Scientist: The target is a HicB-like antitoxin domain from Chloroflexota: MTFSGVRARKAMTDDERERLIQEIVARPYRKVISGDDMEGYLAEAPELPGCVTAGATVDEALEMLRDAMEGWIECALAAGDPIPEPEATCA

The starting binder is a nanobody, numbered sequentially along its chain: QVQLQESGGGLVQAGGSLRLSCAVSGITSPPEIMYWYRQAPGKQRELVAIILISGKAFYADSAKGRFTISRDNTKNTVYLQMDNLKPEDTAVYYCNAFLGRRFYWGQGTQVTVSS

Co-folded model of the target and the binder:
């Protein structure tokens, strides 16, 4: 429903936008973690360009990544940009 | 209300150094993550460095060994020390913060490295 509501007489409410963000972020986007306990960890969602976070632990980096993905999606919705779909999963 | 303001850009000869600053205002706690990105004309924006609230830093390959990110949580300011600058470092440098599940961007500061 990324653009289907643009012709509505009024903009999407904050609650409606949040629900859409949560629906999109729940899709099976790839998440890539790299690093180690000495240097810390980077986490990225490669299908969402620029969506990169970091943490001292793997769990911290992944928590931050979910939040960053939500922010990325919100920014794309606000700009009217297409949101990439996750790549197909293996059968 | 959250605002990021970069400064310290300018013209420098190859081999020279610059120190960029980014002041964050309108916040009640330090950002969880601060970033420097850059974008050269006709190129995609690329990550340069990341710094966590703890001070732990991560660097893109292009920045390793030459650039140092740091932060001062008492001033809510992040810095990028750039040494041994090359013409290919010419770009607009953007400060970026992740705070409260949102990204906030600065307006950018131009860095131009002449040969």
């Amino acid at each position: 429903m990324t653009f289907s509501g643009v012709r509505a007489r009024k903009a999407m409410t904050d609650d409606e936008r949040e629900r859409l963000i949560q629906e999109i972020v729940a899709r099976p986007y790839r998440k890539v973690i790299s690093g180690d306990d000495m240097e810390g960890y980077l986490a990225e969602a490669p299908e969402l360009p620029g969506c990169v976070t970091a943490g001292a632990t793997v769990d911290e980096a992944l928590e931050m990544l979910r939040d960053a993905m939500e922010g990325w999606i919100e920014c794309a919705l606000a700009a009217g940009d297409p949101i990439p779909e996750p790549e197909a999963t293996c059968a | 209300q959250v605002q990021l303001q970069e400064s310290g850009g300018g013209l420098v000869q190859a081999g020279g150094s610059l120190r960029l600053s980014c002041a964050v205002s309108g916040i009640t706690s330090p950002p969880e993550i601060m970033y420097w990105y850059r974008q050269a004309p006709g190129k995609q924006r690329e990550l340069v460095a990341i710094i966590l609230i703890s001070g732990k830093a991560f660097y893109a390959d292009s920045a390793k060994g030459r650039f140092t990110i740091s932060r001062d949580n008492t001033k809510n300011t992040v810095y990028l020390q750039m040494d041994n600058l090359k013409p290919e470092d010419t770009a607009v440098y953007y400060c970026n913060a992740f705070l409260g599940r949102r990204f906030y961007w600065g307006q950018g500061t131009q860095v131009t490295v002449s040969s």

How does it sit?

Colleague: Binder Y35 in CDR1 and framework Y37 hydrogen-bond to the backbone of target V52 and G50. CDR2 covers the target's strands, with F58 against E39, G40, Y41, L42 and A54. CDR3 rests F98 and F103 on a target helix around A68, while R101 and R102 form salt bridges with target glutamates. All structures and outcomes here are model predictions, untested by experiment.

Scientist: Is F58Y+F103P an upgrade?

Colleague: No, a predicted downgrade, with no reliable docked position. Tyrosine adds a hydroxyl to the CDR2 ring covering target L42, and proline removes the CDR3 ring from target A68 and G71. Either could be responsible.

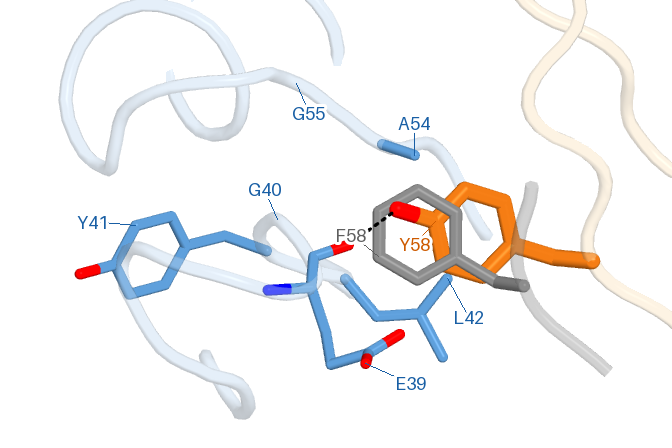
F58Y near target Y41, L42 and A54, with the old side chain gray, the new one orange and target residues blue. Each close-up shows one of several predicted models, with close polar atoms joined by dashes; some don't hold up in repeat predictions, and the text doesn't count them.

Scientist: What happens to affinity with L99R+R101K?

Colleague: Predicted affinity rises, so both CDR3 changes stay. Binder R101 paired with target E18 and E70; the shorter lysine pairs with D67, which may suit its reach. Position 99 has no lasting contact either way, though its share cannot be separated.

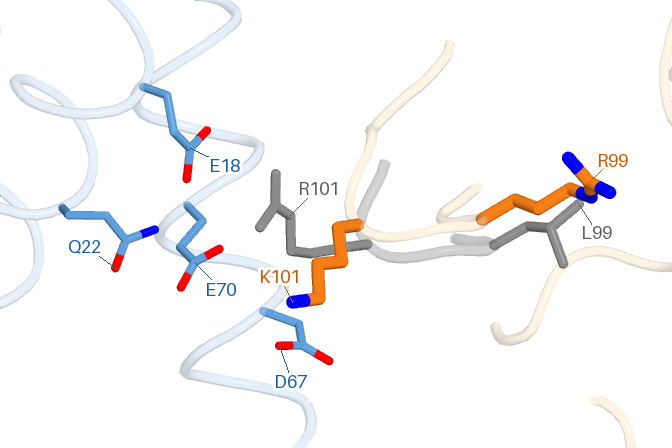
R101K and L99R, with target E18, D67 and E70.

Scientist: How does L52F+F58N+F103S compare with the best design so far?

Colleague: It is predicted to bind far more weakly, and its placement is uncertain. Small polar groups replace two contacting rings, probably sacrificing nonpolar packing, while phenylalanine may crowd target A54 and G55, where binder L52 sat.

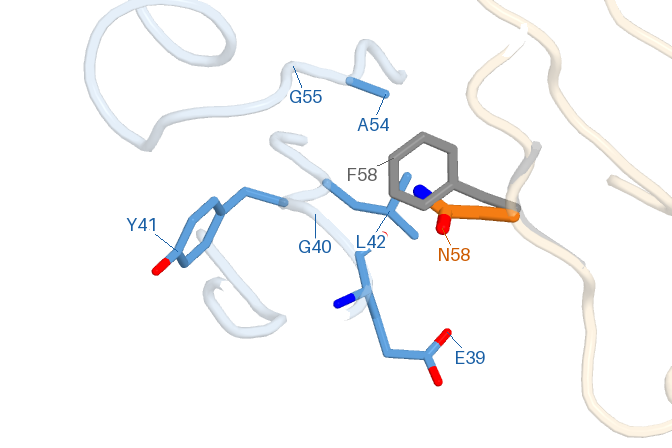
F58N overlaid on the earlier pose, near target Y41, L42 and A54.

Scientist: How would you label K56I+R99L+F103Y?

Colleague: Strongly detrimental, by prediction. Binder K56 hydrogen-bonded to the backbone of target M38 and E39; isoleucine cannot, and only grazes E39. Binder Y103 still meets target A68, and position 99 remains uninvolved. Binder I50 gains a contact, but I33, F98 and K101 each lose one, suggesting a wider disturbance.

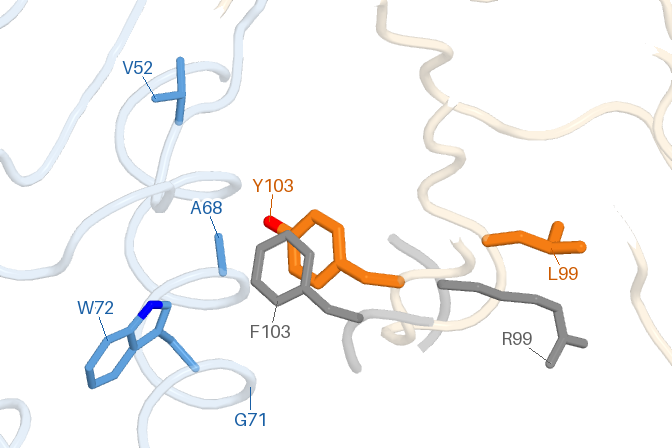
F103Y and R99L, with target A68, G71 and W72.

Scientist: After E32L+I50R+F103R, how well does it bind?

Colleague: Probably far less well; no convincing complex emerges. Binder E32 had no stable contact in the best design so far, but I50 lay against target L42 and F103 against A68. Charged arginines plausibly fit neither nonpolar spot.

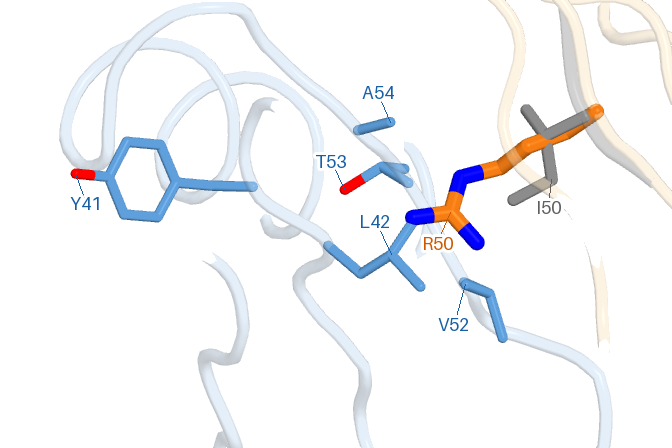
I50R overlaid on the earlier pose, near target L42, V52 and T53.

Scientist: Is L52T+K56L+G100N an upgrade?

Colleague: Yes, a predicted upgrade, and all three carry forward. In CDR2, the smaller T52 keeps target A54 but leaves G55. Binder L56 trades lysine's hydrogen bonds for packing on target G40 and G55, and I50 gains T53. Glycines expose backbone that leucine may cover well. Position 100 makes no persistent contact before or after.

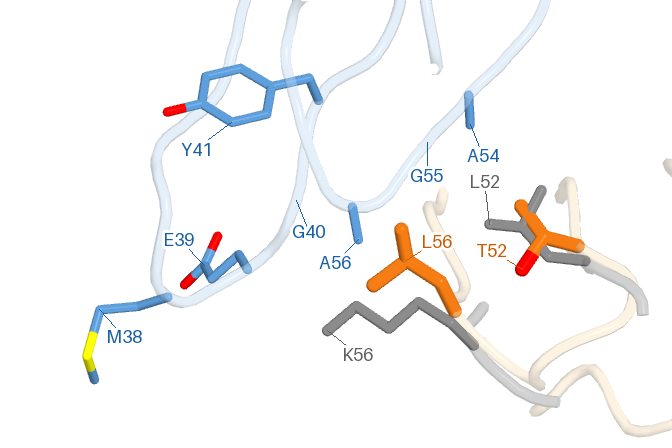
K56L and L52T, with target G40, A54 and G55.

Scientist: What does Y35R+I50T do to affinity?

Colleague: Predicted affinity falls sharply, leaving no dependable pose. Binder Y35 both packed against target V52 and bonded to its backbone, while I50 touched L42, V52 and T53. Arginine and threonine probably cover this largely hydrophobic patch poorly.

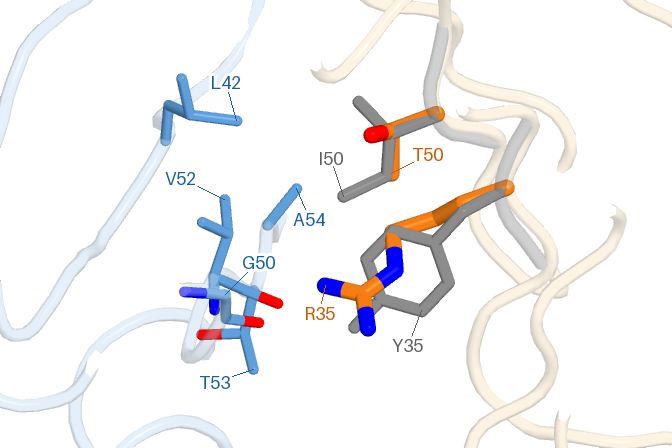
Y35R and I50T overlaid on the earlier pose, near target L42, V52 and T53.

Scientist: How does T52I+F98Y compare with the best design so far?

Colleague: It is expected to bind much more weakly. Binder I52 still touches target A54. Y98 gains a hydrogen bond to target A68's backbone but loses D67, and binder I50 and L56 lose packing. The added bulk may unsettle the fit more than one bond can repay.

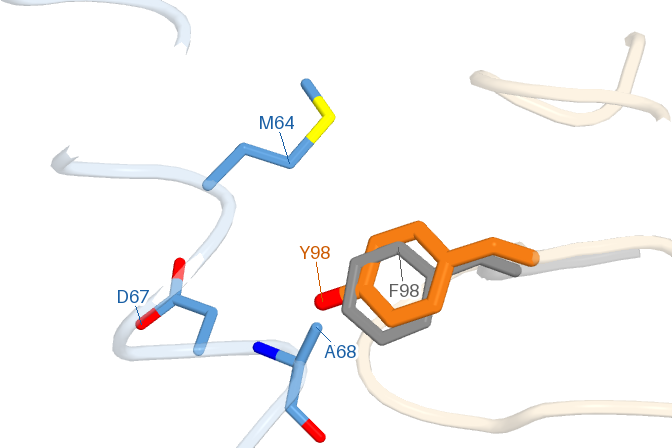
F98Y beside target M64, D67 and A68.

Scientist: Which label fits I50R+F103W?

Colleague: Strongly detrimental in the model, which cannot place it reliably. Arginine again puts charge by target L42 and V52. Tryptophan may be oversized where binder F103 now meets target A68, G71 and W72, but arginine alone could explain the loss.

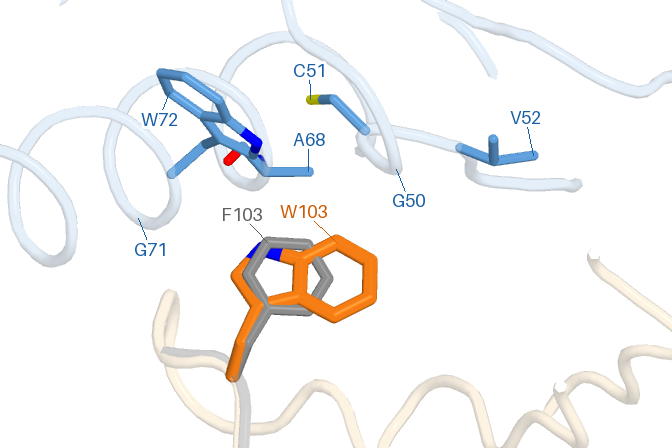
F103W overlaid on the earlier pose, near target A68, G71 and W72.

Scientist: How well does it bind after L56F+F103N?

Colleague: Probably far less well. Binder F56 shifts from the target's glycines to A56, and I50 loses target L42 and T53. Small, polar N103 holds none of phenylalanine's contacts. Both CDR2 and CDR3 appear to loosen.

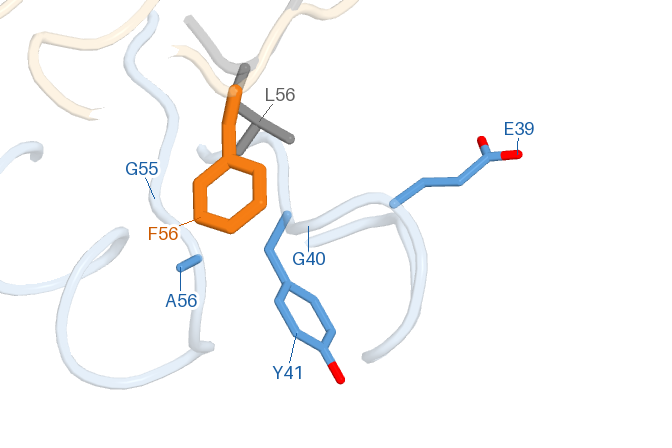
L56F near target G40, G55 and A56.

Scientist: Is I50L+F103I an upgrade?

Colleague: No, a large predicted downgrade. Binder L50 keeps target L42 and V52 but loses T53, and I103 retains only W72. Both remain hydrophobic, so shape seems to matter too.

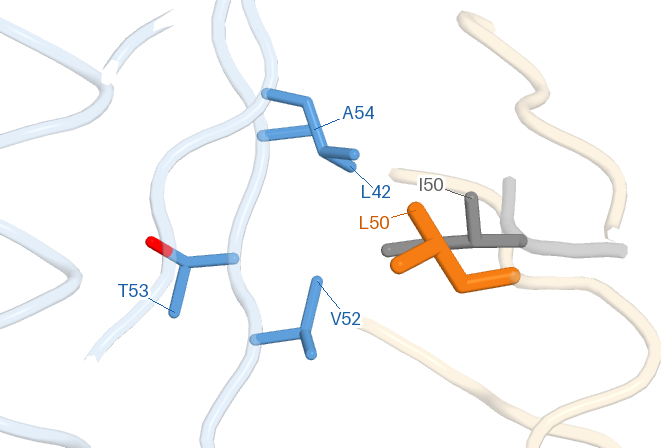
I50L beside target L42, V52 and T53.

Scientist: What happens to affinity with I33Y+F103I?

Colleague: Predicted affinity falls. In CDR1, Y33 keeps target T53 and M64 and adds packing and a backbone hydrogen bond at A54. However, binder I103 misses target A68, I50 loses L42 and L56 loses G40. Those losses may outweigh the gain.

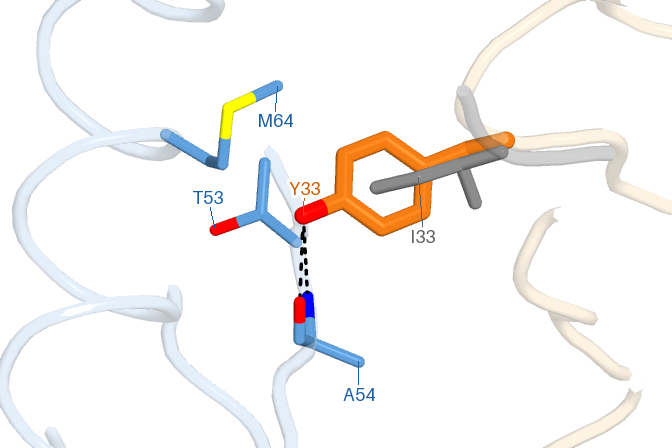
I33Y beside target T53, A54 and M64.

Scientist: How does I53K+F98L compare with the best design so far?

Colleague: It is predicted to bind more tightly, so both stay. Position 53 in CDR2 has no steady contact either way. Binder L98 keeps target D67 and A68 but releases M64. Binder K101 gains packing on target E70 and a backbone-to-backbone bond with G71, and R102 pairs with E18, although I33 and I50 each lose a contact. The smaller leucine may let CDR3 settle better.

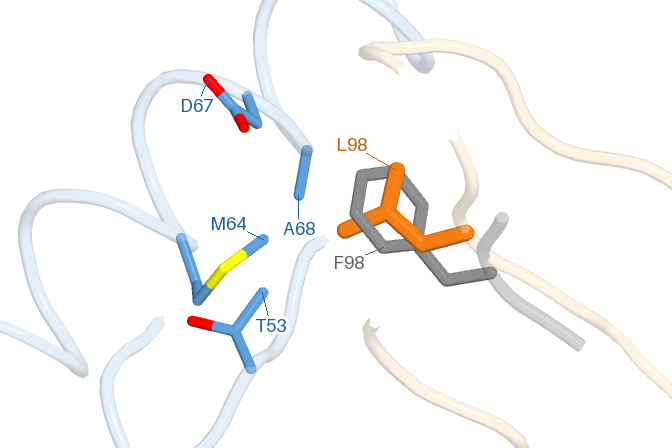
F98L beside target M64, D67 and A68.

Scientist: And your label for E32I+L98Q?

Colleague: Predicted to be strongly detrimental. Binder I32 touches target M64, as glutamate did. Q98 swaps packing on target D67 and A68 for hydrogen bonds to T53 and M64's backbone. Binder Y37 bonds to target G50 again, but the new G71 and E18 links vanish, as does L56's contact with G55. A polar group at 98 may pull CDR3 out of place.

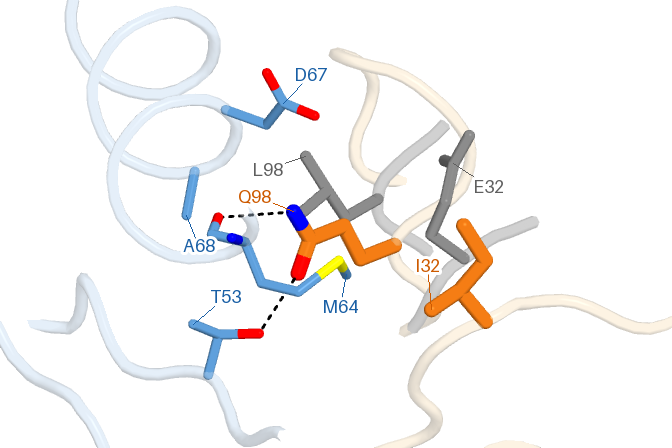
L98Q and E32I, with target T53, M64, D67 and A68.

Scientist: After F58Y+K101G+F103A, how well does it bind?

Colleague: Probably far less well, with no trustworthy pose. Glycine removes the salt bridge to target E70, and alanine removes the ring against A68, G71 and W72. Those losses could suffice, so the hydroxyl at binder 58 is hard to judge.

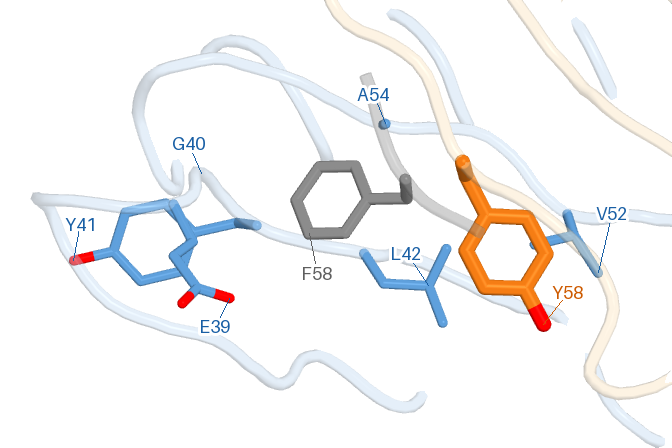
F58Y near target Y41, L42 and A54.

Scientist: Is L56W+F58Q an upgrade?

Colleague: No, a large predicted downgrade. Binder W56 leaves the glycines for target E39 and L42, while Q58 merely brushes L42. Binder I33 and Y37 gain contacts, but K101 and R102 lose some on the target helix. Tryptophan apparently cannot make up for the missing phenylalanine.

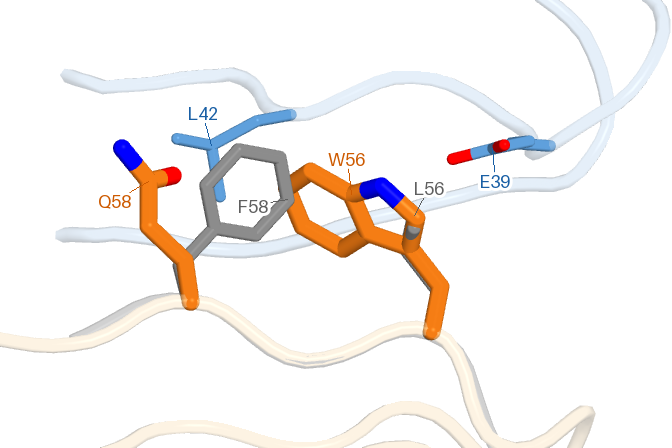
L56W and F58Q near target E39 and L42, with the old binder overlaid on the new pose.

Scientist: Which design is best overall?

Colleague: The one carrying L52T+I53K+K56L+F98L+L99R+G100N+R101K: QVQLQESGGGLVQAGGSLRLSCAVSGITSPPEIMYWYRQAPGKQRELVAIITKSGLAFYADSAKGRFTISRDNTKNTVYLQMDNLKPEDTAVYYCNALRNKRFYWGQGTQVTVSS

It is predicted to bind far better than the start, with a confidently modelled interface.

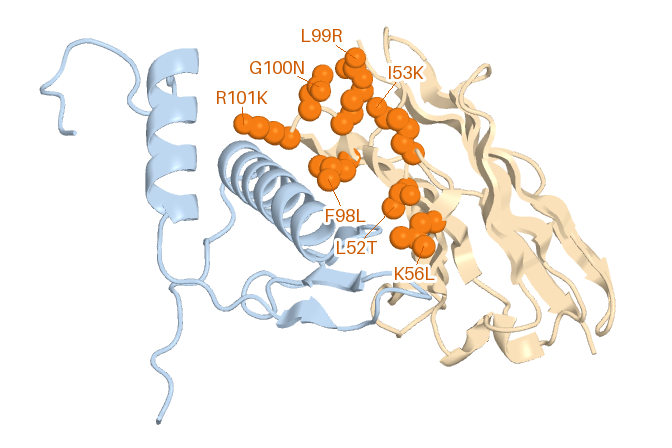
The final complex, target pale blue and binder pale orange, with side chains that differ from the start as orange spheres.

Scientist: What does this target want from a binder?

Colleague: The predictions favor well-fitted nonpolar packing with positive charge alongside. On the strand side, that means binder Y35 at target V52, I50 nearby, F58 over L42, a small threonine at 52, and leucine at 56 across the glycines. On the helix, they favor binder L98 against target D67 and A68, F103 against A68, G71 and W72, and K101 and R102 pairing with E70 and E18.

They disfavor charged or polar replacements at binder 50, 58, 98 and 103, large rings at 56, and hydrogen bonds gained at the expense of packing. Every candidate that replaces F58, I50 or F103 fares worse, but no change appears alone, so each position's role remains an inference.